A tryptophan sits in a loop of our target, on a surface rich in acidic side chains. The target is a DUF6907 domain-containing protein from Streptomyces, and the binder is a 120-residue nanobody, numbered sequentially rather than by an antibody scheme.

The target: MSDRTDVRREDARITNPSAVSSAKLRAALSGIPQQPTTEKADRSGKVTVSVRGQAVIVDCPAWCVLPHSENYMFLEDVSHQGEEIALAAPEFNGVFDVMVTSLRQWPFCNDEDRGAPYLGFDATGEGDVANLQGPAALAFIDQATTHLAKMRAQVQQLIEAQQS

The starting nanobody: QVQLQESGGGLVQAGGSLRLSCAASGSTSFIIITGWYRQAPGKQRELLASIRNSGRTNYADSVKDRFTISRDNAKNTVYLQINSLKPEDTAVYYCNSKVDSSSVGRVAYWGQGTQVTVSS

Predicted starting complex, target first:
Amino acid sequence: MSDRTDVRREDARITNPSAVSSAKLRAALSGIPQQPTTEKADRSGKVTVSVRGQAVIVDCPAWCVLPHSENYMFLEDVSHQGEEIALAAPEFNGVFDVMVTSLRQWPFCNDEDRGAPYLGFDATGEGDVANLQGPAALAFIDQATTHLAKMRAQVQQLIEAQQS
Amino acid sequence: QVQLQESGGGLVQAGGSLRLSCAASGSTSFIIITGWYRQAPGKQRELLASIRNSGRTNYADSVKDRFTISRDNAKNTVYLQINSLKPEDTAVYYCNSKVDSSSVGRVAYWGQGTQVTVSS
Repeated sequence: MSDRTDVRREDARITNPSAVSSAKLRAALSGIPQQPTTEKADRSGKVTVSVRGQAVIVDCPAWCVLPHSENYMFLEDVSHQGEEIALAAPEFNGVFDVMVTSLRQWPFCNDEDRGAPYLGFDATGEGDVANLQGPAALAFIDQATTHLAKMRAQVQQLIEAQQS
Repeated sequence: QVQLQESGGGLVQAGGSLRLSCAASGSTSFIIITGWYRQAPGKQRELLASIRNSGRTNYADSVKDRFTISRDNAKNTVYLQINSLKPEDTAVYYCNSKVDSSSVGRVAYWGQGTQVTVSS
């Protein structure tokens, strides 16, 4: 009976670049027919995507959580997205996720603002995502932190008024 | 391009249930968020529920204990399960998806709507 150590025994010559010379690994990847794979957990940081039905091996950053199971029409549409985080905020009609952020990248896009990783920032949670480079993202976060401190002061005034 | 087609509406008695479907065709990997809306005659269109590509959901308070949004990625379909229907739920129900892609840019798509009629 087969055990949990299956035929994908983590062949170090193929799936582990540190155990296999780079030339050997490149040769193996270039010469092997590419099949869609579930090797998202591949230690090399690579994933196979489909572009017009053709298998393409691309880098996949460790923060990416996309399954890459779609068939893209253009290589420039291949993208990476990290875990979303959100702030649950009160609104008139409920509590909604706002300030939804995730790391994003479009590595094959010619747009300089998307080619390297950036922060996707969806202020309202309605899908209108701003693309923030690192310095701009930090500047906004600093500004928001200052704003939250001011809001805390307003709440202290409210609490004092309610006790008078 | 993404095209959205709603289905699953119809006539139902109060207390009944329906499952609405929003089937997406085309390049659905670019969808950031899909929302269900409704519009009754003489009223403004209102957001009922939304689901992001991450699976995160939002619900309007008026429906959150009766409606459930979900997605089947294999079928590229977003569902709205609507339970304990009341005559005031009578409306045209629409889905809307917002996409962001390098090749298409930022675009929102609406379906044509599906009628839900709840009789007393």

Every structure and binding change here is a computer's prediction, not an observation. Each candidate carries one or more swaps in the nanobody and is compared with the working design, the best so far.

## Candidate 1: along CDR2

We begin with isoleucine in place of both Asn53 and Thr57, and arginine in place of Asn58. Asn53 hydrogen-bonds to the target's Gln81, Thr57 grazes Asp97, and Asn58 rests on Phe96 while bonding to the Asp97 backbone. Predicted affinity falls below that of the starting design. Arg58 finds a salt bridge with the target's Glu126, but both asparagine bonds disappear, which may outweigh it.

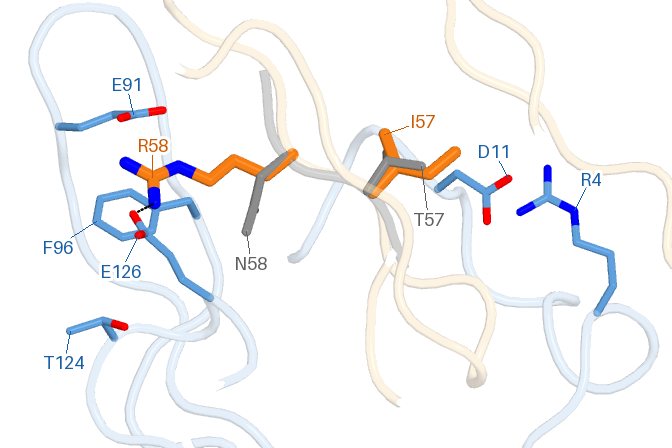
Arg58 and Ile57 near target Phe96 and Glu126, with the old binder laid onto the new pose (old side chains gray, new orange, target blue). Only one of the repeated predictions is pictured each time, with dashes for its possible hydrogen bonds; a bond that most other predictions lack is treated as absent in the text.

## Candidate 2: position 29

Now take alanine in place of CDR1's Ser29, which brushes the target's Glu70 and Tyr72. Modelled binding appears unaffected. Alanine sits against both, probably offering too little surface to matter.

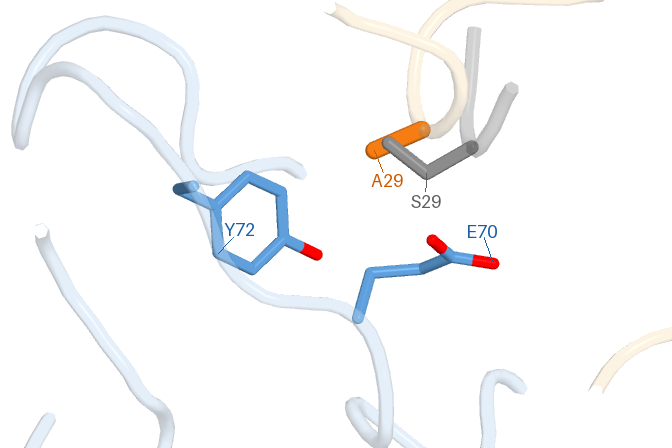
Alanine in place of Ser29, beside target Glu70 and Tyr72.

## Candidate 3: position 107

Here we have glycine in place of Val107, a CDR3 residue without a lasting target contact. The model says this likely makes a tighter binder, so it becomes the working design. Glycine makes no contact either, but the pose shifts: the binder's Asn58 settles against the target's Asp97, and its Trp110 against Val7. Perhaps a more flexible loop seats better.

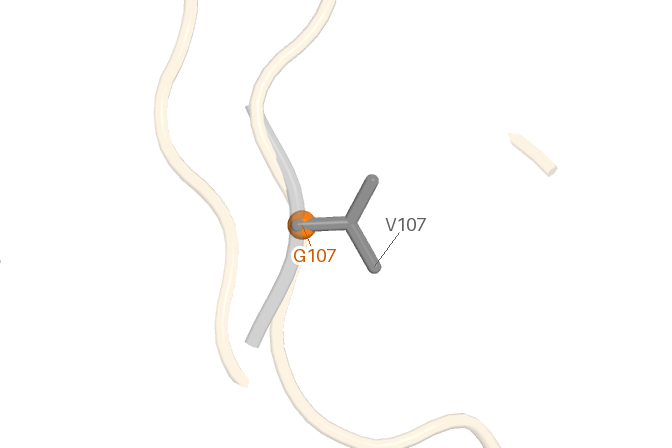
Glycine in place of Val107, with the old binder laid onto the new pose and no target residue near enough to draw.

## Candidate 4: CDR2 and CDR3

Consider glutamate in place of both Gly55 and Ser103, and serine in place of Asn58. Gly55 has no steady partner, Asn58 holds the target's Phe96 and Asp97, and Ser103 touches Phe74 and hydrogen-bonds to Asp77. The combination is a large predicted loss for binding. The nanobody docks differently, Ser58 only skims its strand, and Glu103 lands near the target's Asp111. Repulsion plausibly contributes.

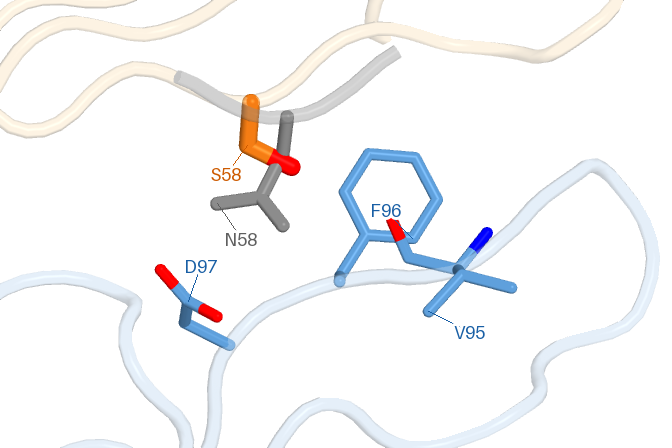
Serine in place of Asn58, by target Val95, Phe96 and Asp97.

## Candidate 5: three polar contacts

Next come aspartate in place of Asn53, tyrosine in place of Arg56, and histidine in place of Arg106. The originals bond, respectively, to the target's Gln81, Asp97 and Val129 backbone. By prediction, this is probably a much worse binder. No reliable pose emerges, though trading two positive charges away and adding a negative one would seem to suit this acidic surface poorly.

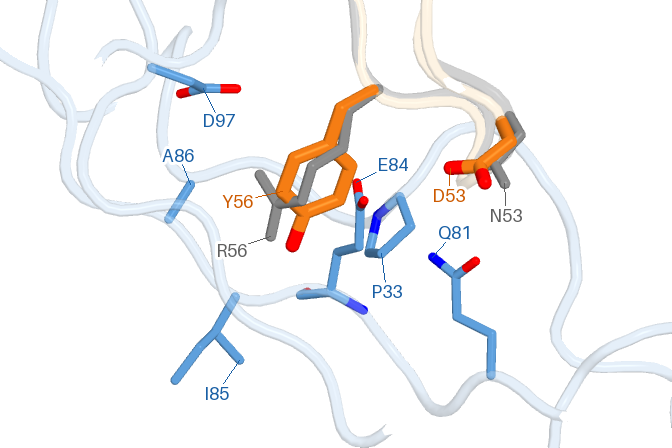
Tyr56 and Asp53, laid onto the earlier pose near target Gln81, Glu84 and Asp97.

## Candidate 6: position 53

What about glutamine in place of Asn53, the partner of the target's Gln81? Computed affinity is similar to the working design's. The longer amide loses the hydrogen bond and only grazes Gln81, suggesting that this bond is dispensable.

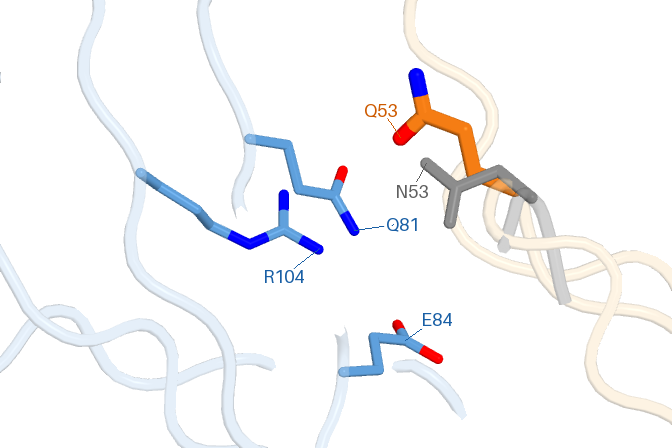
Glutamine in place of Asn53, near target Gln81, Glu84 and Arg104.

## Candidate 7: position 96

We turn to aspartate in place of Asn96, a CDR3 residue with no steady hold on the target. Expected affinity stands level with the working design's, which we keep. Aspartate has no partner either, and contacts gained and lost elsewhere may cancel out.

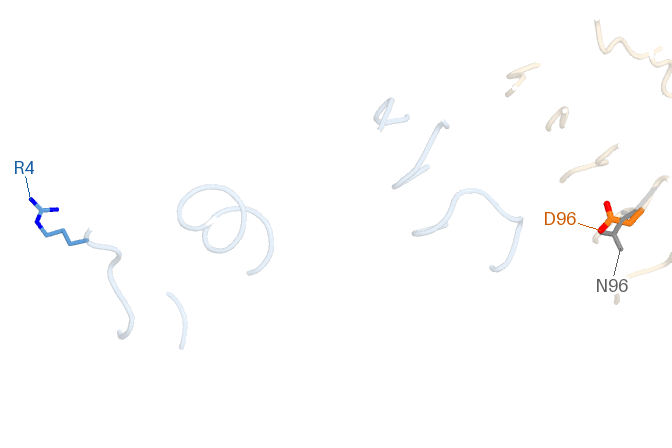
Aspartate in place of Asn96, with target Arg4.

## Candidate 8: position 54

Now we have glutamate in place of CDR2's Ser54, which nestles against the target's Glu84 and hydrogen-bonds to it. With this swap, predicted binding appears greatly diminished. The model cannot settle on a pose. A small hydrogen-bond donor has become a larger acid facing another acid, so crowding and repulsion are both plausible.

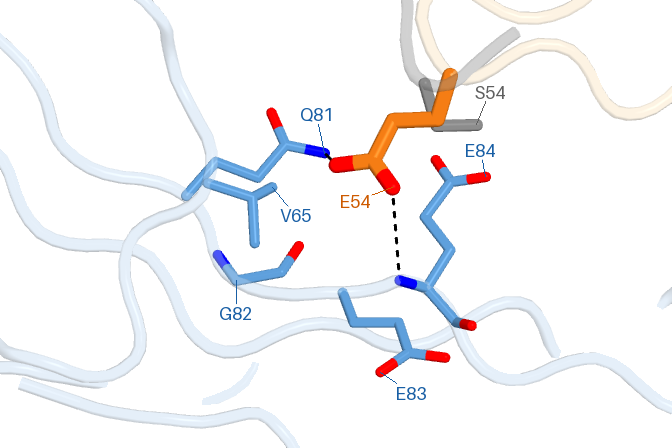
Glutamate in place of Ser54, near target Gln81, Glu83 and Glu84.

## Candidate 9: around Asp77

Take leucine in place of both Phe30 and Ser103, and aspartate in place of Ser101. All three originals touch the target's Asp77, Ser103 through hydrogen bonds. The model expects a looser binder. In a different pose, Leu30 meets the target's Asp77 and Trp106, and Asp101 bonds through its backbone to Arg114, but Leu103 leaves Phe74 and Asp77. That displacement may be the cost.

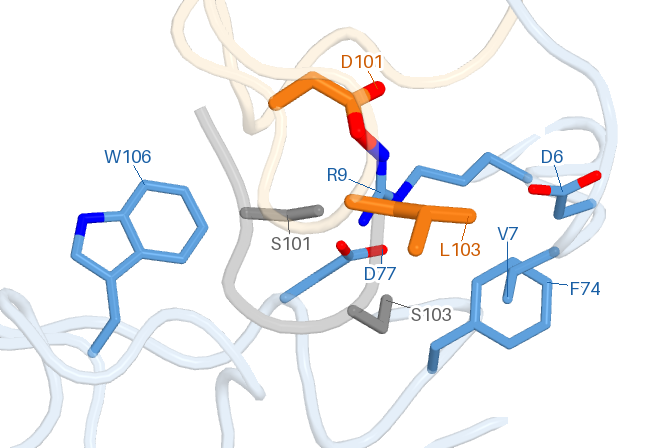
Leu103 and Asp101, with target Arg9, Phe74, Asp77 and Trp106.

## Candidate 10: moving charges

This candidate has arginine in place of Gly55, serine in place of Asn58, and glutamate in place of Arg106. Gly55 is free, Asn58 bonds to the target's Asp97 backbone, and Arg106 bonds to the Val129 backbone while lying near the like-charged Arg114. The set is a computed loss for binding. Arg55 finds no partner, both backbone bonds vanish, and Glu106 neighbours the target's Asp128, apparently exchanging one repulsion for another.

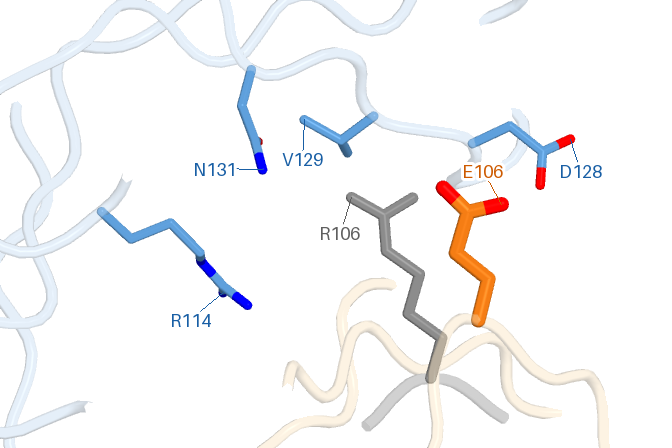
Glutamate in place of Arg106, among target Arg114, Asp128, Val129 and Asn131.

## Candidate 11: CDR1 and CDR2

Here are leucine in place of Ile32, phenylalanine in place of Ile33, and arginine in place of Asn58. The isoleucines touch the target's loop from Gly125 to Val129, and Asn58 holds Phe96 and Asp97. The prediction is that this probably binds worse. Phe33 lies against the target's Glu126 and Gly127, and Arg58 again pairs with Glu126. However, Leu32 loosens from Val129 and the Asp97 backbone bond goes, either of which could matter.

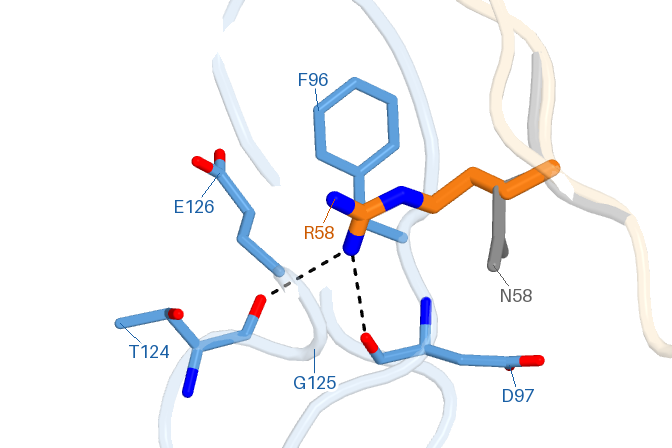
Arginine in place of Asn58, near target Phe96, Thr124 and Glu126, with the old binder laid onto the new pose.

## Candidate 12: all three loops

Consider valine in place of Ile32, arginine in place of Ser54, and tyrosine in place of Ser103. The originals contact the target's Val129, Glu84, and Phe74 with Asp77, respectively. Predicted affinity is far lower, with no trustworthy pose. Both long replacements at 54 have now fared badly despite opposite charges, hinting at limited room, though the accompanying swaps cloud this case.

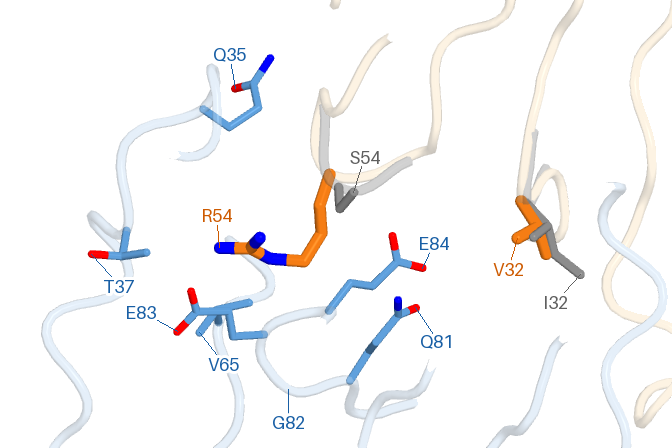
Arg54 and Val32, laid onto the earlier pose, with target Gln81, Glu83 and Glu84.

## Candidate 13: position 101

Next is histidine in place of CDR3's Ser101, which lightly touches the target's Asp77, Trp106 and Arg114. Modelled affinity stands above the working design's, and we carry the swap forward. Histidine hydrogen-bonds to Asp77 and leans on Trp106. A ring that does both seems to outweigh the bonds to Asp77 that the binder's Ser102 and Ser103 give up.

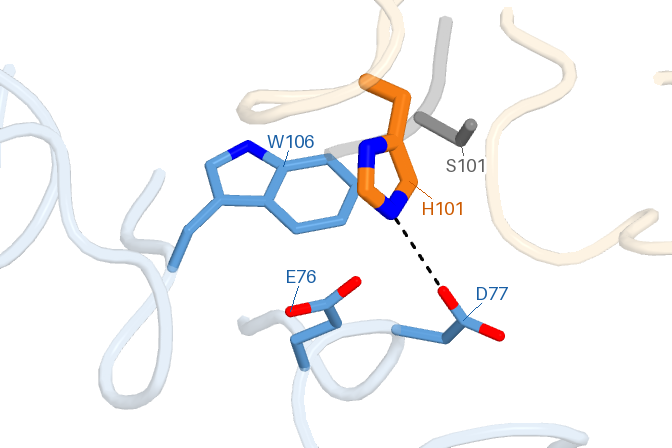
Histidine in place of Ser101, by target Glu76, Asp77 and Trp106.

## Candidate 14: position 98

Now take leucine in place of Lys98. This CDR3 lysine bonds to the target's Glu126 backbone, rests on Gly127 and forms a salt bridge with Asp128. With leucine present, computed binding appears sharply reduced. Only the Gly127 contact survives, so the charged amine was probably doing most of the work.

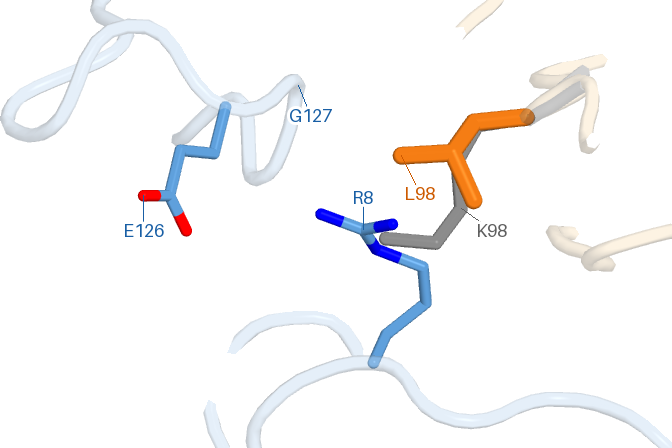
Leucine in place of Lys98, near target Glu126 and Gly127, with the old binder laid onto the new pose.

## Candidate 15: positions 29, 57 and 58

We have histidine in place of Ser29, serine in place of Thr57, and aspartate in place of Asn58. Ser29 rests on the target's Tyr72, Thr57 grazes Asp97, and Asn58 holds Phe96 and Asp97. Together these likely make a looser binder in the model. His29 gains a hydrogen bond to the target's Glu70, and Ser57 loses touch. Asp58 keeps the asparagine's contacts but puts a negative charge beside Asp97, a plausible penalty.

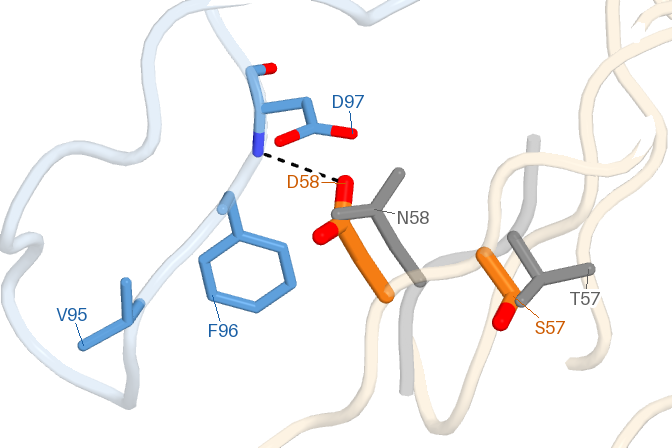
Asp58 and Ser57, alongside target Val95, Phe96 and Asp97.

## Candidate 16: CDR1 and CDR3

Here come phenylalanine in place of Ser29, serine in place of His101, and arginine in place of Ser103. Ser29 touches the target's Tyr72, His101 engages Asp77 and Trp106, and Ser103 now only brushes Glu76. The trio is a predicted gain for binding and enters the working design. Phe29 spreads over the target's Glu70, Tyr72 and Asp77, Ser101 stays against Trp106, and Arg103 lies on Phe74 with a salt bridge to Asp77. Added surface and complementary charge could both contribute.

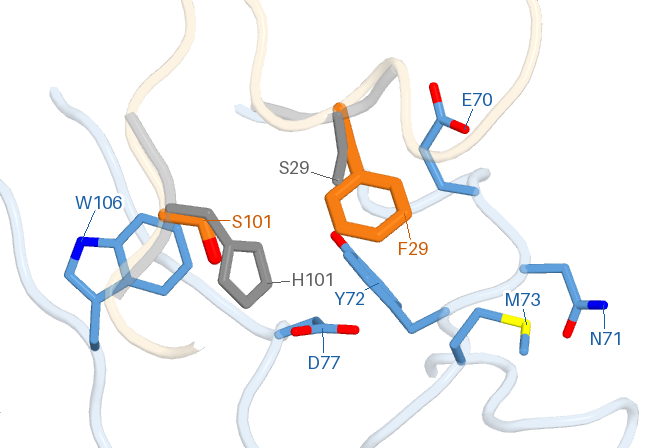
Phe29 and Ser101, near target Tyr72, Asp77 and Trp106, with the old binder laid onto the new pose.

## Candidate 17: positions 30, 59 and 104

Consider leucine in place of Phe30, glycine in place of Tyr59, and glutamate in place of Val104. Phe30 rests on the target's Asp77 and Trp106, Tyr59 skims Val95 and Phe96, and Val104 has no steady partner. This is probably a better binder, the model says, and we keep all three swaps. Leu30 retains Trp106, while Gly59 and Glu104 make little or no contact. As the pose shifts, the binder's Thr28 takes over from Phe29 on the target's Tyr72 and bonds to the Met73 backbone. That may help, but no single swap can be credited.

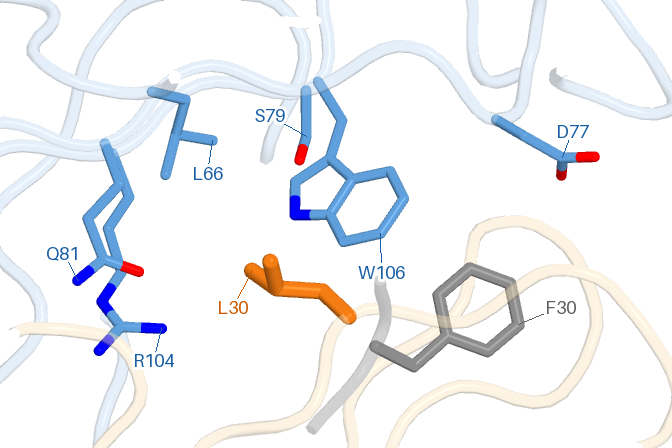
Leucine in place of Phe30, near target Asp77, Arg104 and Trp106.

## Candidate 18: position 103

Now we have leucine in place of Arg103, which at this stage lies on the target's Phe74 without a steady salt bridge. Predicted affinity is far lower. Leucine touches both Phe74 and Glu76, yet the binder's Thr28 loses its contacts. Local packing does not explain the drop, but arginine's charge may matter near the target's acidic Glu76 and Asp77.

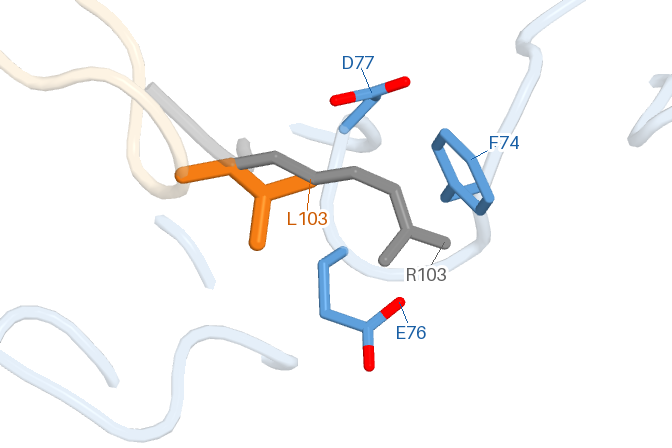
Leucine in place of Arg103, by target Phe74, Glu76 and Asp77, with the old binder laid onto the new pose.

## What this target asks for

The best design is candidate 17, predicted to bind far better than the start, with a confidently modelled interface. It carries Phe29, Leu30, Gly59, Arg103, Glu104 and Gly107.

Its sequence: QVQLQESGGGLVQAGGSLRLSCAASGSTFLIIITGWYRQAPGKQRELLASIRNSGRTNGADSVKDRFTISRDNAKNTVYLQINSLKPEDTAVYYCNSKVDSSREGRGAYWGQGTQVTVSS

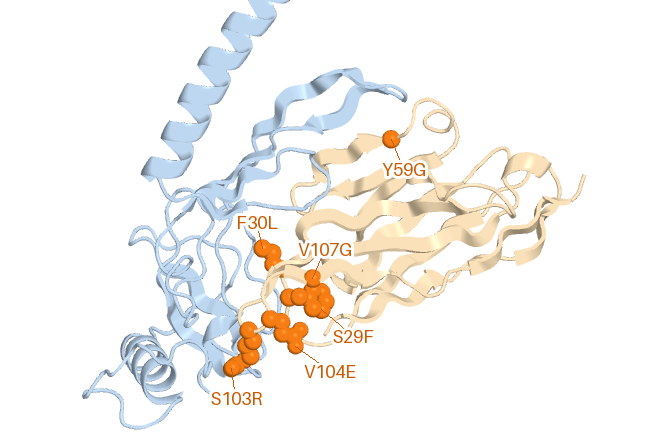
The final complex, target pale blue and binder pale orange, with side chains that differ from the start as orange spheres.

The predictions favor positive charge facing the target's acids. Single swaps make the clearest case for the binder's Lys98, at Asp128, and its Arg103, on Phe74 near Glu76 and Asp77. The binder's Arg52 and Arg56 also pair with the target's Glu84, Asp122 and Asp97, though neither is tested alone.

They favor a small hydrogen-bond donor at binder position 54, against the target's Glu84, and glycine at 107. Asn58 and Arg106, which bond to the target's backbone, seem worth keeping, although they are only ever changed alongside other residues. The target's Trp106 is covered by the binder's Leu30, Asp100 and Ser102, and its Tyr72 by Thr28.

They disfavor leucine at binder positions 98 and 103, long side chains at 54, and new acids directly beside the target's own.